Designing a nanobody against a YCII-related protein

The target is a YCII-related domain-containing protein from Pseudomonadota.

Target sequence, possibly a single domain of the protein: MRFIALFLDDVQPAQIDADLTRDHFDYLAARRDRITEAGGLREGPEAPFCGSLWVIEADTLAEAQALAEGDPYCKAGLRPECRVLQWNRAPLPKTD

Starting nanobody, numbered sequentially along the chain: DVQLVESGGGLVQPGGSLRLSCAASGFISNIIVNGWFRQAPGKEREFIGSINLRENKTFYAVSEKGRFTISRDNSKNTLYLQMNSLRPEDTAVYYCAAIVLMFLRLKRYWGQGTLVTVSS

A model of the two together, with the target as the first chain:
């Protein structure tokens, strides 16, 4: 099943220690088969980051939630709000 | 609900030290992260550091590494920030924060802040 994890953060990447940043990306890389997409959110190209969105393949909501909460940024308290929801993709036609 | 009360702020000279405290009360059994932020006049609130209570692991922002130490007395539900080698740019309101897990949701609570002024 496919899920999304929506994180709402107010801490900017430049403020995060290099070791914690490495731990975050190592966490994502180690789970690349389950966390299939991840990216930062902002209101425009010059706006500060306001969150992140992951796409997760998991068998249950509880498993998807555990993957999101396992993020080193969450464990450090940098991601105070997280919503995990099942995502049913619309059947869109291919563009090519 | 969780209530957080900071104390220990004040006026200190450059190069000095200060210890801030944050006492937690209310629904404290579900606190999973306890941390410090600060906000200087005209600037955005910035992360200083935190303790994850489940893993007993401490995290620091890059700018504060080496000068600031975070500790917690779990029996008193009190978080501490020891600040050494203070500079005028450390002048800010210092906020305590706690993250609570409730019904598969995280919620952050803030204290009212304590003012630290570093000036000659």
């Amino acid at each position: 099943m496919r899920f999304i994890a929506l994180f709402l953060d107010d801490v900017q990447p430049a403020q995060i220690d290099a070791d914690l940043t490495r731990d975050h990306f190592d966490y994502l890389a180690a789970r690349r088969d389950r966390i299939t997409e991840a990216g930062g959110l902002r209101e425009g190209p010059e706006a500060p980051f306001c969150g992140s969105l992951w796409v997760i393949e998991a068998d249950t909501l509880a498993e998807a939630q555990a993957l999101a909460e396992g993020d080193p940024y969450c464990k450090a308290g940098l991601r105070p709000e997280c919503r995990v929801l099942q995502w049913n993709r619309a059947p869109l036609p291919k563009t090519d | 609900d969780v209530q957080l009360v900071e104390s220990g702020g004040g006026l200190v000279q450059p190069g000095g030290s200060l210890r801030l405290s944050c006492a937690a009360s209310g629904f404290i059994s579900n606190i999973i992260v306890n941390g410090w932020f600060r906000q200087a006049p005209g600037k955005e609130r910035e992360f200083i550091g935190s303790i994850n209570l489940r893993e007993n692991k401490t995290f620091y922002a890059v700018s504060e590494k080496g000068r600031f130490t975070i500790s917690r007395d779990n029996s008193k539900n009190t978080l501490y920030l020891q600040m050494n080698s203070l500079r005028p740019e450390d002048t800010a309101v210092y906020y305590c924060a706690a993250i609570v897990l409730m019904f598969l949701r995280l919620k952050r609570y803030w204290g009212q802040g304590t003012l630290v002024t570093v000036s000659s």

All structures and binding outcomes here are computer predictions, and none has been measured.

Trial 1 makes the swap L104Y in the binder's CDR3, and predicted binding is essentially unchanged. Leu104 only grazes the target's Gln65, whereas tyrosine lies against its Leu61, Ala62 and Gln65. The ring covers more of this helical surface without a clear benefit, so the starting design remains the running best.

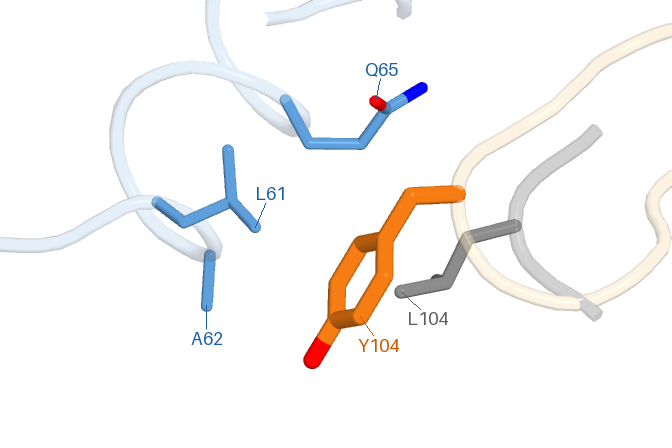
L104Y beside target Leu61, Ala62 and Gln65, with the old side chain in gray, the new one in orange and target residues in blue. In every panel, a dashed line is a polar contact in that particular model; only those that persist from model to model count as bonds in the text.

Trial 2, V33H/F59L, is predicted to impair binding. In the running best, Val33 of CDR1 rests on target Gly77, and Phe59 of CDR2 covers target Leu20, Lys75 and Ala76. The variant cannot be placed reliably on the target. Histidine may be too large or polar for the valine's place, or leucine may cover less than the aromatic ring, but the two effects cannot be separated.

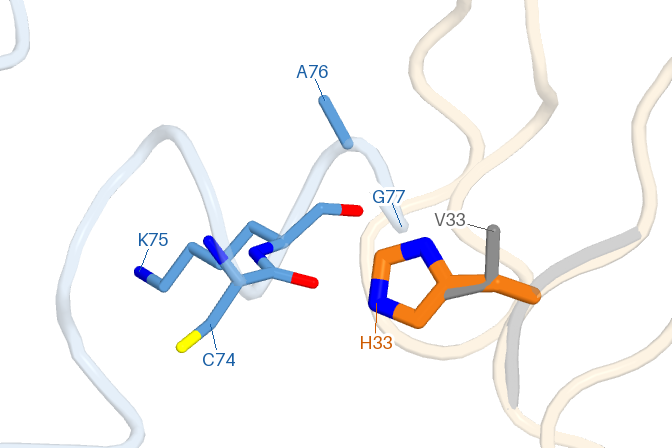
V33H, overlaid on the earlier pose, with target Cys74, Lys75, Ala76 and Gly77.

Trial 3 tests V33W/R108I, which the calculation disfavors. Along with the valine against target Gly77, it replaces CDR3's Arg108, which forms a salt bridge with target Asp10 and leans on Pro80. No dependable complex emerges. Crowding by tryptophan and loss of the charge pair are both plausible causes.

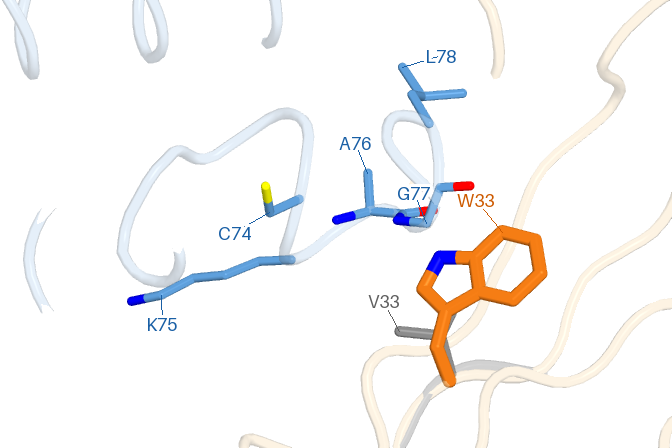
V33W, superimposed on the earlier pose, beside the target stretch from Cys74 to Leu78.

In trial 4, K107R makes no appreciable difference to predicted binding. Lysine and arginine at this CDR3 position both just brush target Pro80, so the swap preserves the charge and adds no contact. It is not kept.

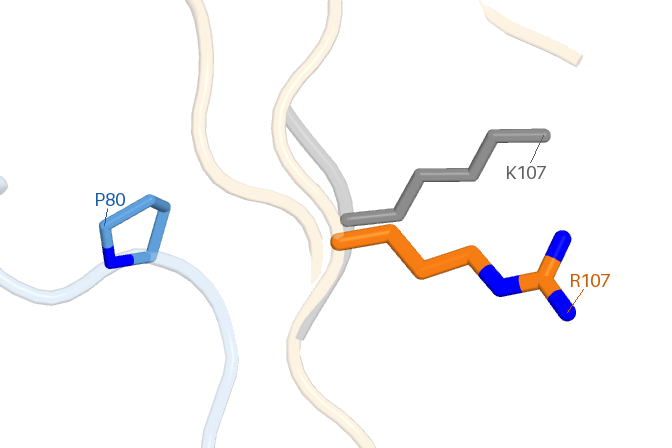
K107R next to target Pro80.

Trial 5 changes CDR2 with N52Y/E55V and is computed to be unfavorable. Both original residues lie against target Lys75: the binder's Asn52 hydrogen-bonds to its backbone, and Glu55 pairs with its charge. The variant has no trustworthy pose, but a bulky ring and a nonpolar valine seem poor substitutes for this polar grip. The starting design stays.

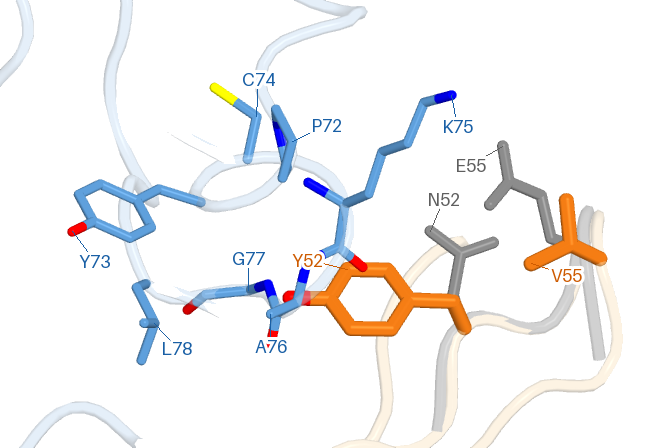
N52Y/E55V, laid over the earlier pose, with the target segment from Pro72 to Leu78.

Trial 6, K57R/L101S, is predicted to improve binding. In CDR2, Lys57 hardly reaches target Asp23, while arginine forms a salt bridge with it. In CDR3, Leu101 makes only glancing contact with target Glu69, while serine donates a hydrogen bond to it. Both new side chains suit acidic partners.

Other binder residues engage as well. Arg54 forms a salt bridge with target Glu69, Met102 makes a backbone hydrogen bond to target Gln65, and Leu104 pairs backbone to backbone with target Val84. The loops may be settling more closely, though neither swap can be credited alone. Both enter the running best.

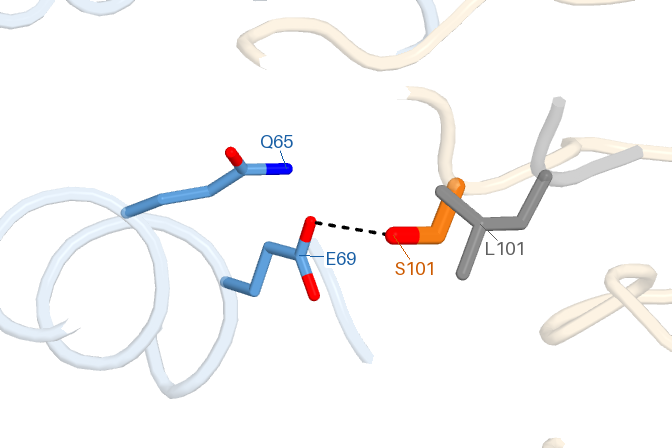
L101S with target Gln65 and Glu69.

Trial 7 introduces S50I/E55S, and the calculation strongly disfavors it. CDR2's Ser50 hydrogen-bonds to the backbone of target Ala76 in the running best, and isoleucine brings extra bulk with no hydroxyl. Serine at binder position 55 cannot keep the salt bridge to target Lys75. Either loss could explain why no reliable pose is found, and the pair is dropped.

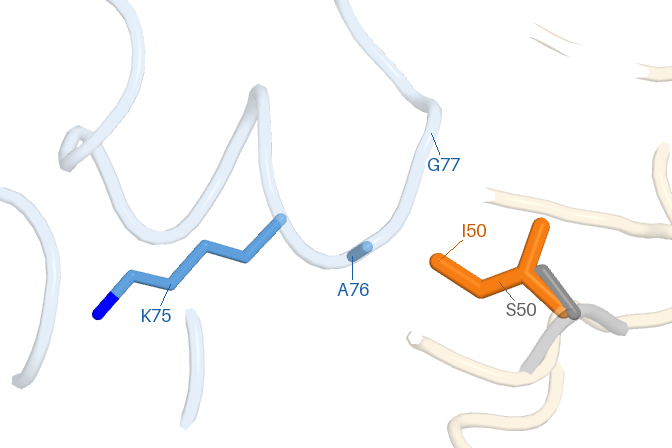
S50I, overlaid on the earlier pose, near target Lys75, Ala76 and Gly77.

Trial 8, E55K/K107D, reverses two charges and is predicted to impair binding severely. The binder's Lys107 has only a marginal contact with target Pro80, whereas Glu55 is paired with target Lys75, which a lysine would be expected to repel. That makes E55K the likelier cause, although the swaps come together and the variant's placement is uncertain.

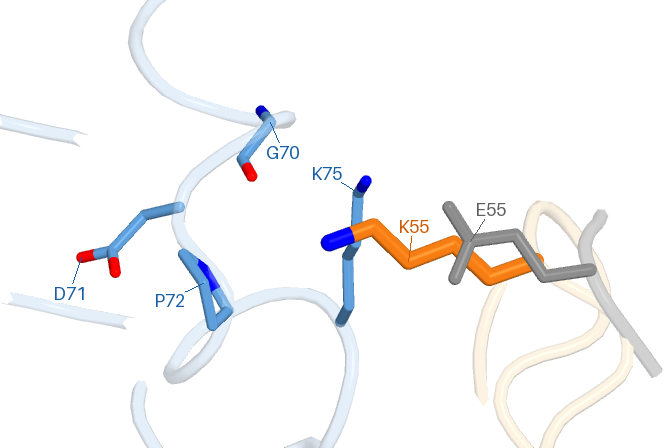
E55K, superimposed on the earlier pose, with target Gly70, Asp71, Pro72 and Lys75.

Trial 9 makes L104Y in the design carrying K57R/L101S, and the swap is favored by the calculation. Like leucine, tyrosine rests on target Leu61, makes a backbone hydrogen bond to Gln65 and pairs with the backbone of Val84. The differences lie elsewhere in CDR3: Arg105 gains a salt bridge to target Glu81, Arg108 gains a main-chain hydrogen bond with target Pro80, and Ile99 loses contact with that proline.

The ring may help seat the loop along the target's strand. Since the same swap is neutral in trial 1, its value evidently depends on the surrounding sequence. Tyr104 joins the running best.

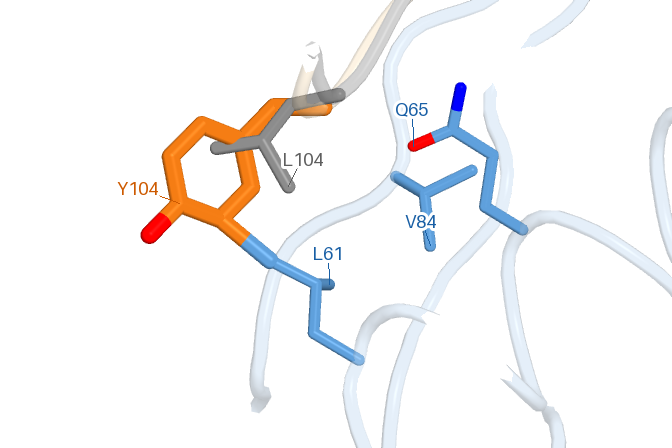
L104Y with target Leu61, Gln65 and Val84.

In trial 10, E55D is computed to be unfavorable. Aspartate keeps the negative charge but is one methylene shorter, and the salt bridge to target Lys75 gives way to a faint contact. The binder's framework residues Phe47 and Val62 also leave target Ile16, and its Arg105 loses target Glu81, although Ile99 regains target Pro80. Reach appears to matter as well as charge, and glutamate stays.

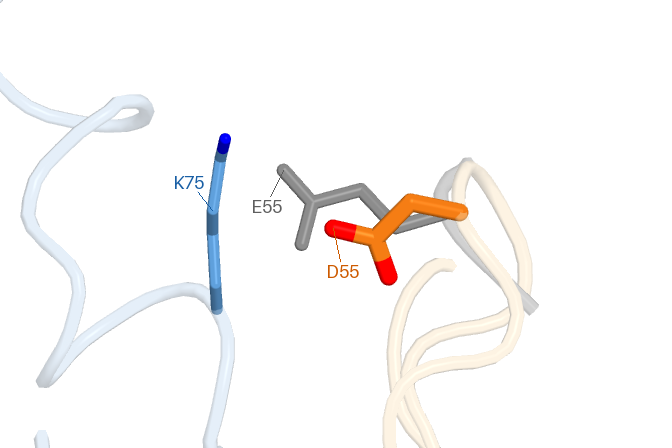
E55D beside target Lys75.

Trial 11 tests R108L, which is predicted to impair binding greatly. The binder's arginine bridges to target Asp10, lies on Pro80 and bonds to that proline's backbone. The leucine variant yields no credible pose. Leucine could in principle supply nonpolar contact and the same backbone bond, so the long, charged side chain is probably what is missed.

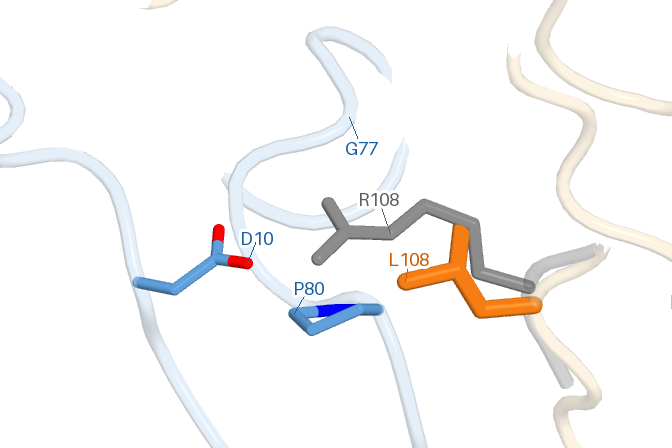
R108L, laid over the earlier pose, with target Asp10, Gly77 and Pro80.

Trial 12, L106W, is computed to be about neutral. CDR3's Leu106 sits against target Glu69, Cys74 and Cys82 and pairs with the backbone of Cys82. Tryptophan keeps these contacts, reaches target Phe7, Ala68 and Glu81, and hydrogen-bonds to the backbone of Arg79. The binder's Ile99 regains target Pro80, but its Phe47 and Val62 lose target Val11 and Ile16, respectively. Framework losses may offset the local gains, and leucine is retained.

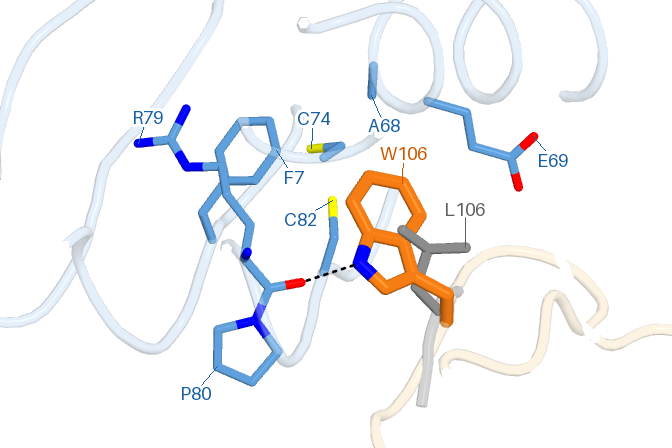
L106W among target Phe7, Ala68, Glu69, Cys74, Arg79, Pro80 and Cys82.

Trial 13 combines F59T/S101N and is strongly disfavored by the calculation. Threonine at binder position 59 still touches target Ala76 but lacks the phenyl ring's contact with Lys75, while Asn101 preserves the hydrogen bond to target Glu69. Elsewhere, the binder's Phe47, Asn52 and Met102 lose their respective packing on target Ile16, packing on Lys75 and bond to Gln65, though Tyr104 picks up target Ala62. Removing the ring is the more obvious suspect, but asparagine could also disturb CDR3.

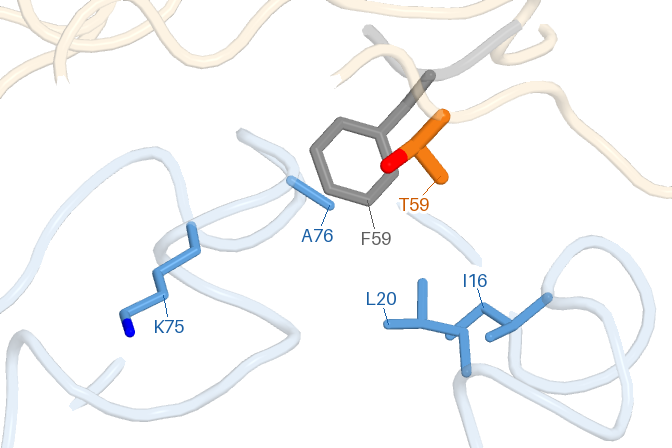
F59T with target Ile16, Leu20, Lys75 and Ala76.

With S50R, trial 14 is computed to be highly unfavorable. The binder's small serine sits close enough to hydrogen-bond to the backbone of target Ala76. Arginine probably cannot fit there, although no reliable structure of the variant is available to show a clash.

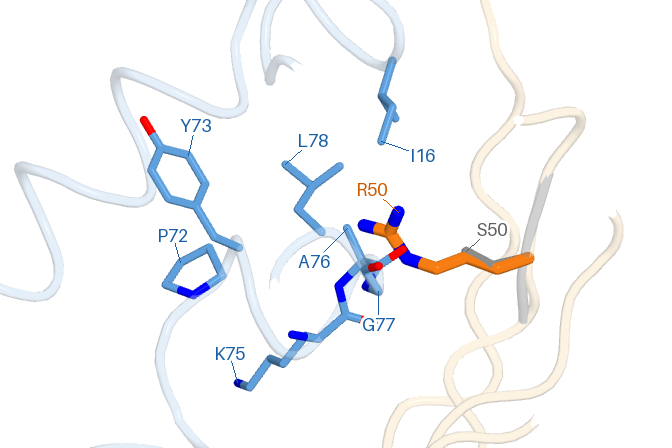
S50R, overlaid on the earlier pose, with target Ile16, Pro72, Tyr73 and Lys75 through Leu78.

Trial 15, R57K/K107N, is predicted to impair binding. In the current running best, Arg57 only skims target Asp17 and Asp23, and lysine holds no lasting contact. Asn107 grazes target Pro80, as Lys107 does, and also Glu81. The binder's Arg105 loses its salt bridge to that glutamate, while Ile99 returns to target Pro80. The weak contacts at the swapped positions do little to explain the result, and neither swap is kept.

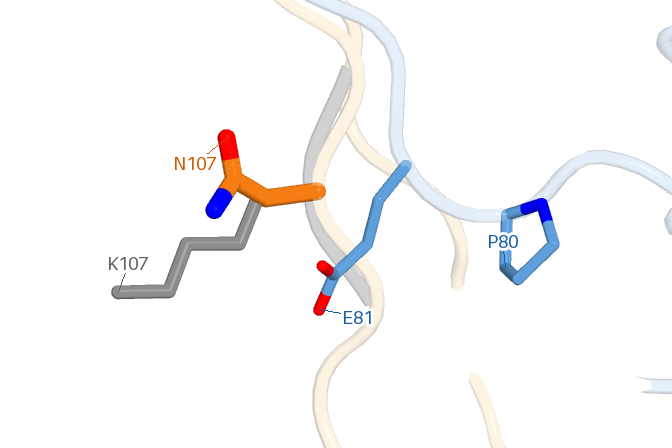
K107N near target Pro80 and Glu81.

Trial 16 makes L106K, which the calculation disfavors. Lysine still lies against target Glu69 but gives up Cys74 and Cys82, including the backbone pairing. The binder's Ser101 and Met102 lose their hydrogen bonds to the target, and its Phe47 leaves target Ile16, though Ile99 regains target Pro80. A site that accepts leucine and tryptophan probably objects to lysine's charge more than its size.

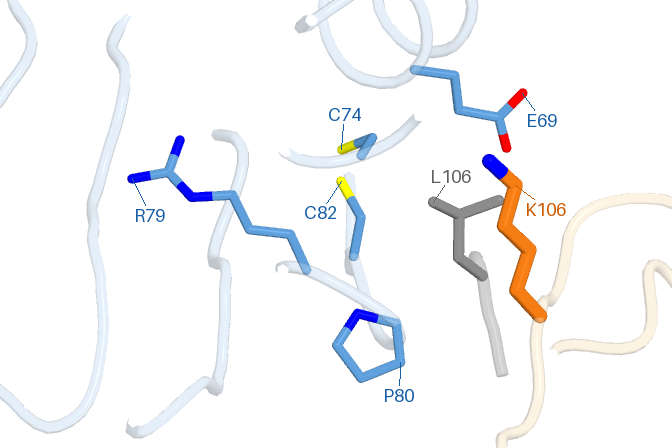
L106K with target Glu69, Cys74, Arg79, Pro80 and Cys82.

In trial 17, S50D is predicted to impair binding sharply. The variant cannot be positioned with confidence. Aspartate is fairly small, but unlike serine it cannot donate a side-chain hydrogen bond to the backbone of target Ala76, and its charge would be costly to bury. Together with the isoleucine and arginine variants, this suggests that binder position 50 needs a small, neutral donor.

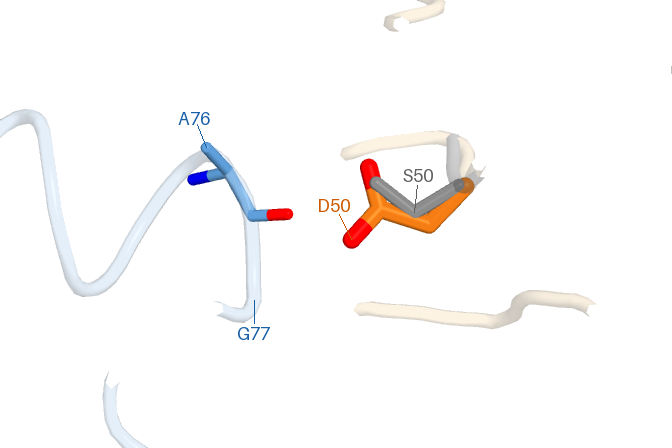
S50D, superimposed on the earlier pose, beside target Ala76 and Gly77.

Trial 18, N34M/L106M, is computed to be favorable. Position 34 in CDR1 makes no persistent target contact as either residue. The binder's Met106 repeats leucine's contacts with target Glu69, Cys74 and Cys82, backbone pairing included. The contacts therefore do not explain the gain, which might come from a closer fit by the flexible Met106 or from an effect of Met34 within the nanobody. Both swaps are carried forward.

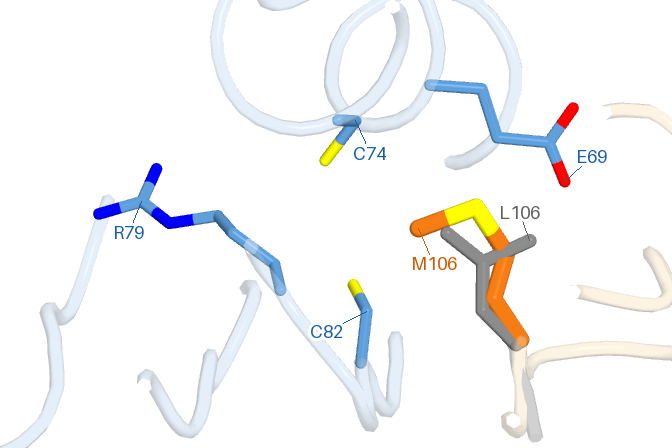
L106M with target Glu69, Cys74, Arg79 and Cys82.

The overall best design carries N34M/K57R/L101S/L104Y/L106M. It is predicted to bind far better than the start, and its interface is modelled with confidence.

Final sequence: DVQLVESGGGLVQPGGSLRLSCAASGFISNIIVMGWFRQAPGKEREFIGSINLRENRTFYAVSEKGRFTISRDNSKNTLYLQMNSLRPEDTAVYYCAAIVSMFYRMKRYWGQGTLVTVSS

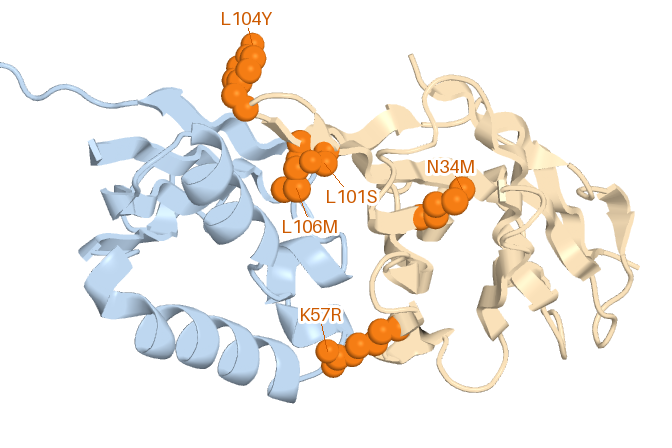
The whole final complex, with the target in pale blue, the binder in pale orange and side chains that differ from the start as orange spheres.

Against this target, the predictions favor a CDR3 whose backbone pairs with target Val84, Cys82 and Pro80 through binder positions 104, 106 and 108. Position 108 calls for arginine to meet target Asp10. Position 106 suits a hydrophobic side chain, with methionine in the best design and leucine or tryptophan tolerated. Tyrosine at 104 is favored once Arg57 and Ser101 are present. That serine and Arg54 give target Glu69 its polar partners, while the binder's Arg105 pairs with target Glu81.

Around target Lys75, Ala76 and Gly77, the predictions favor keeping the binder's small Ser50 and the full length and negative charge of Glu55. They also support keeping Val33, Asn52 and aromatic Phe59, though only through paired swaps. Nonpolar framework residues Phe37, Phe47 and Val62 complete the modelled interface over target Val11 and Ile16. The changes to avoid, by these calculations, are bulk or charge at binder position 50, a shorter or non-acidic residue at 55, lysine at 106 and a nonpolar replacement for Arg108.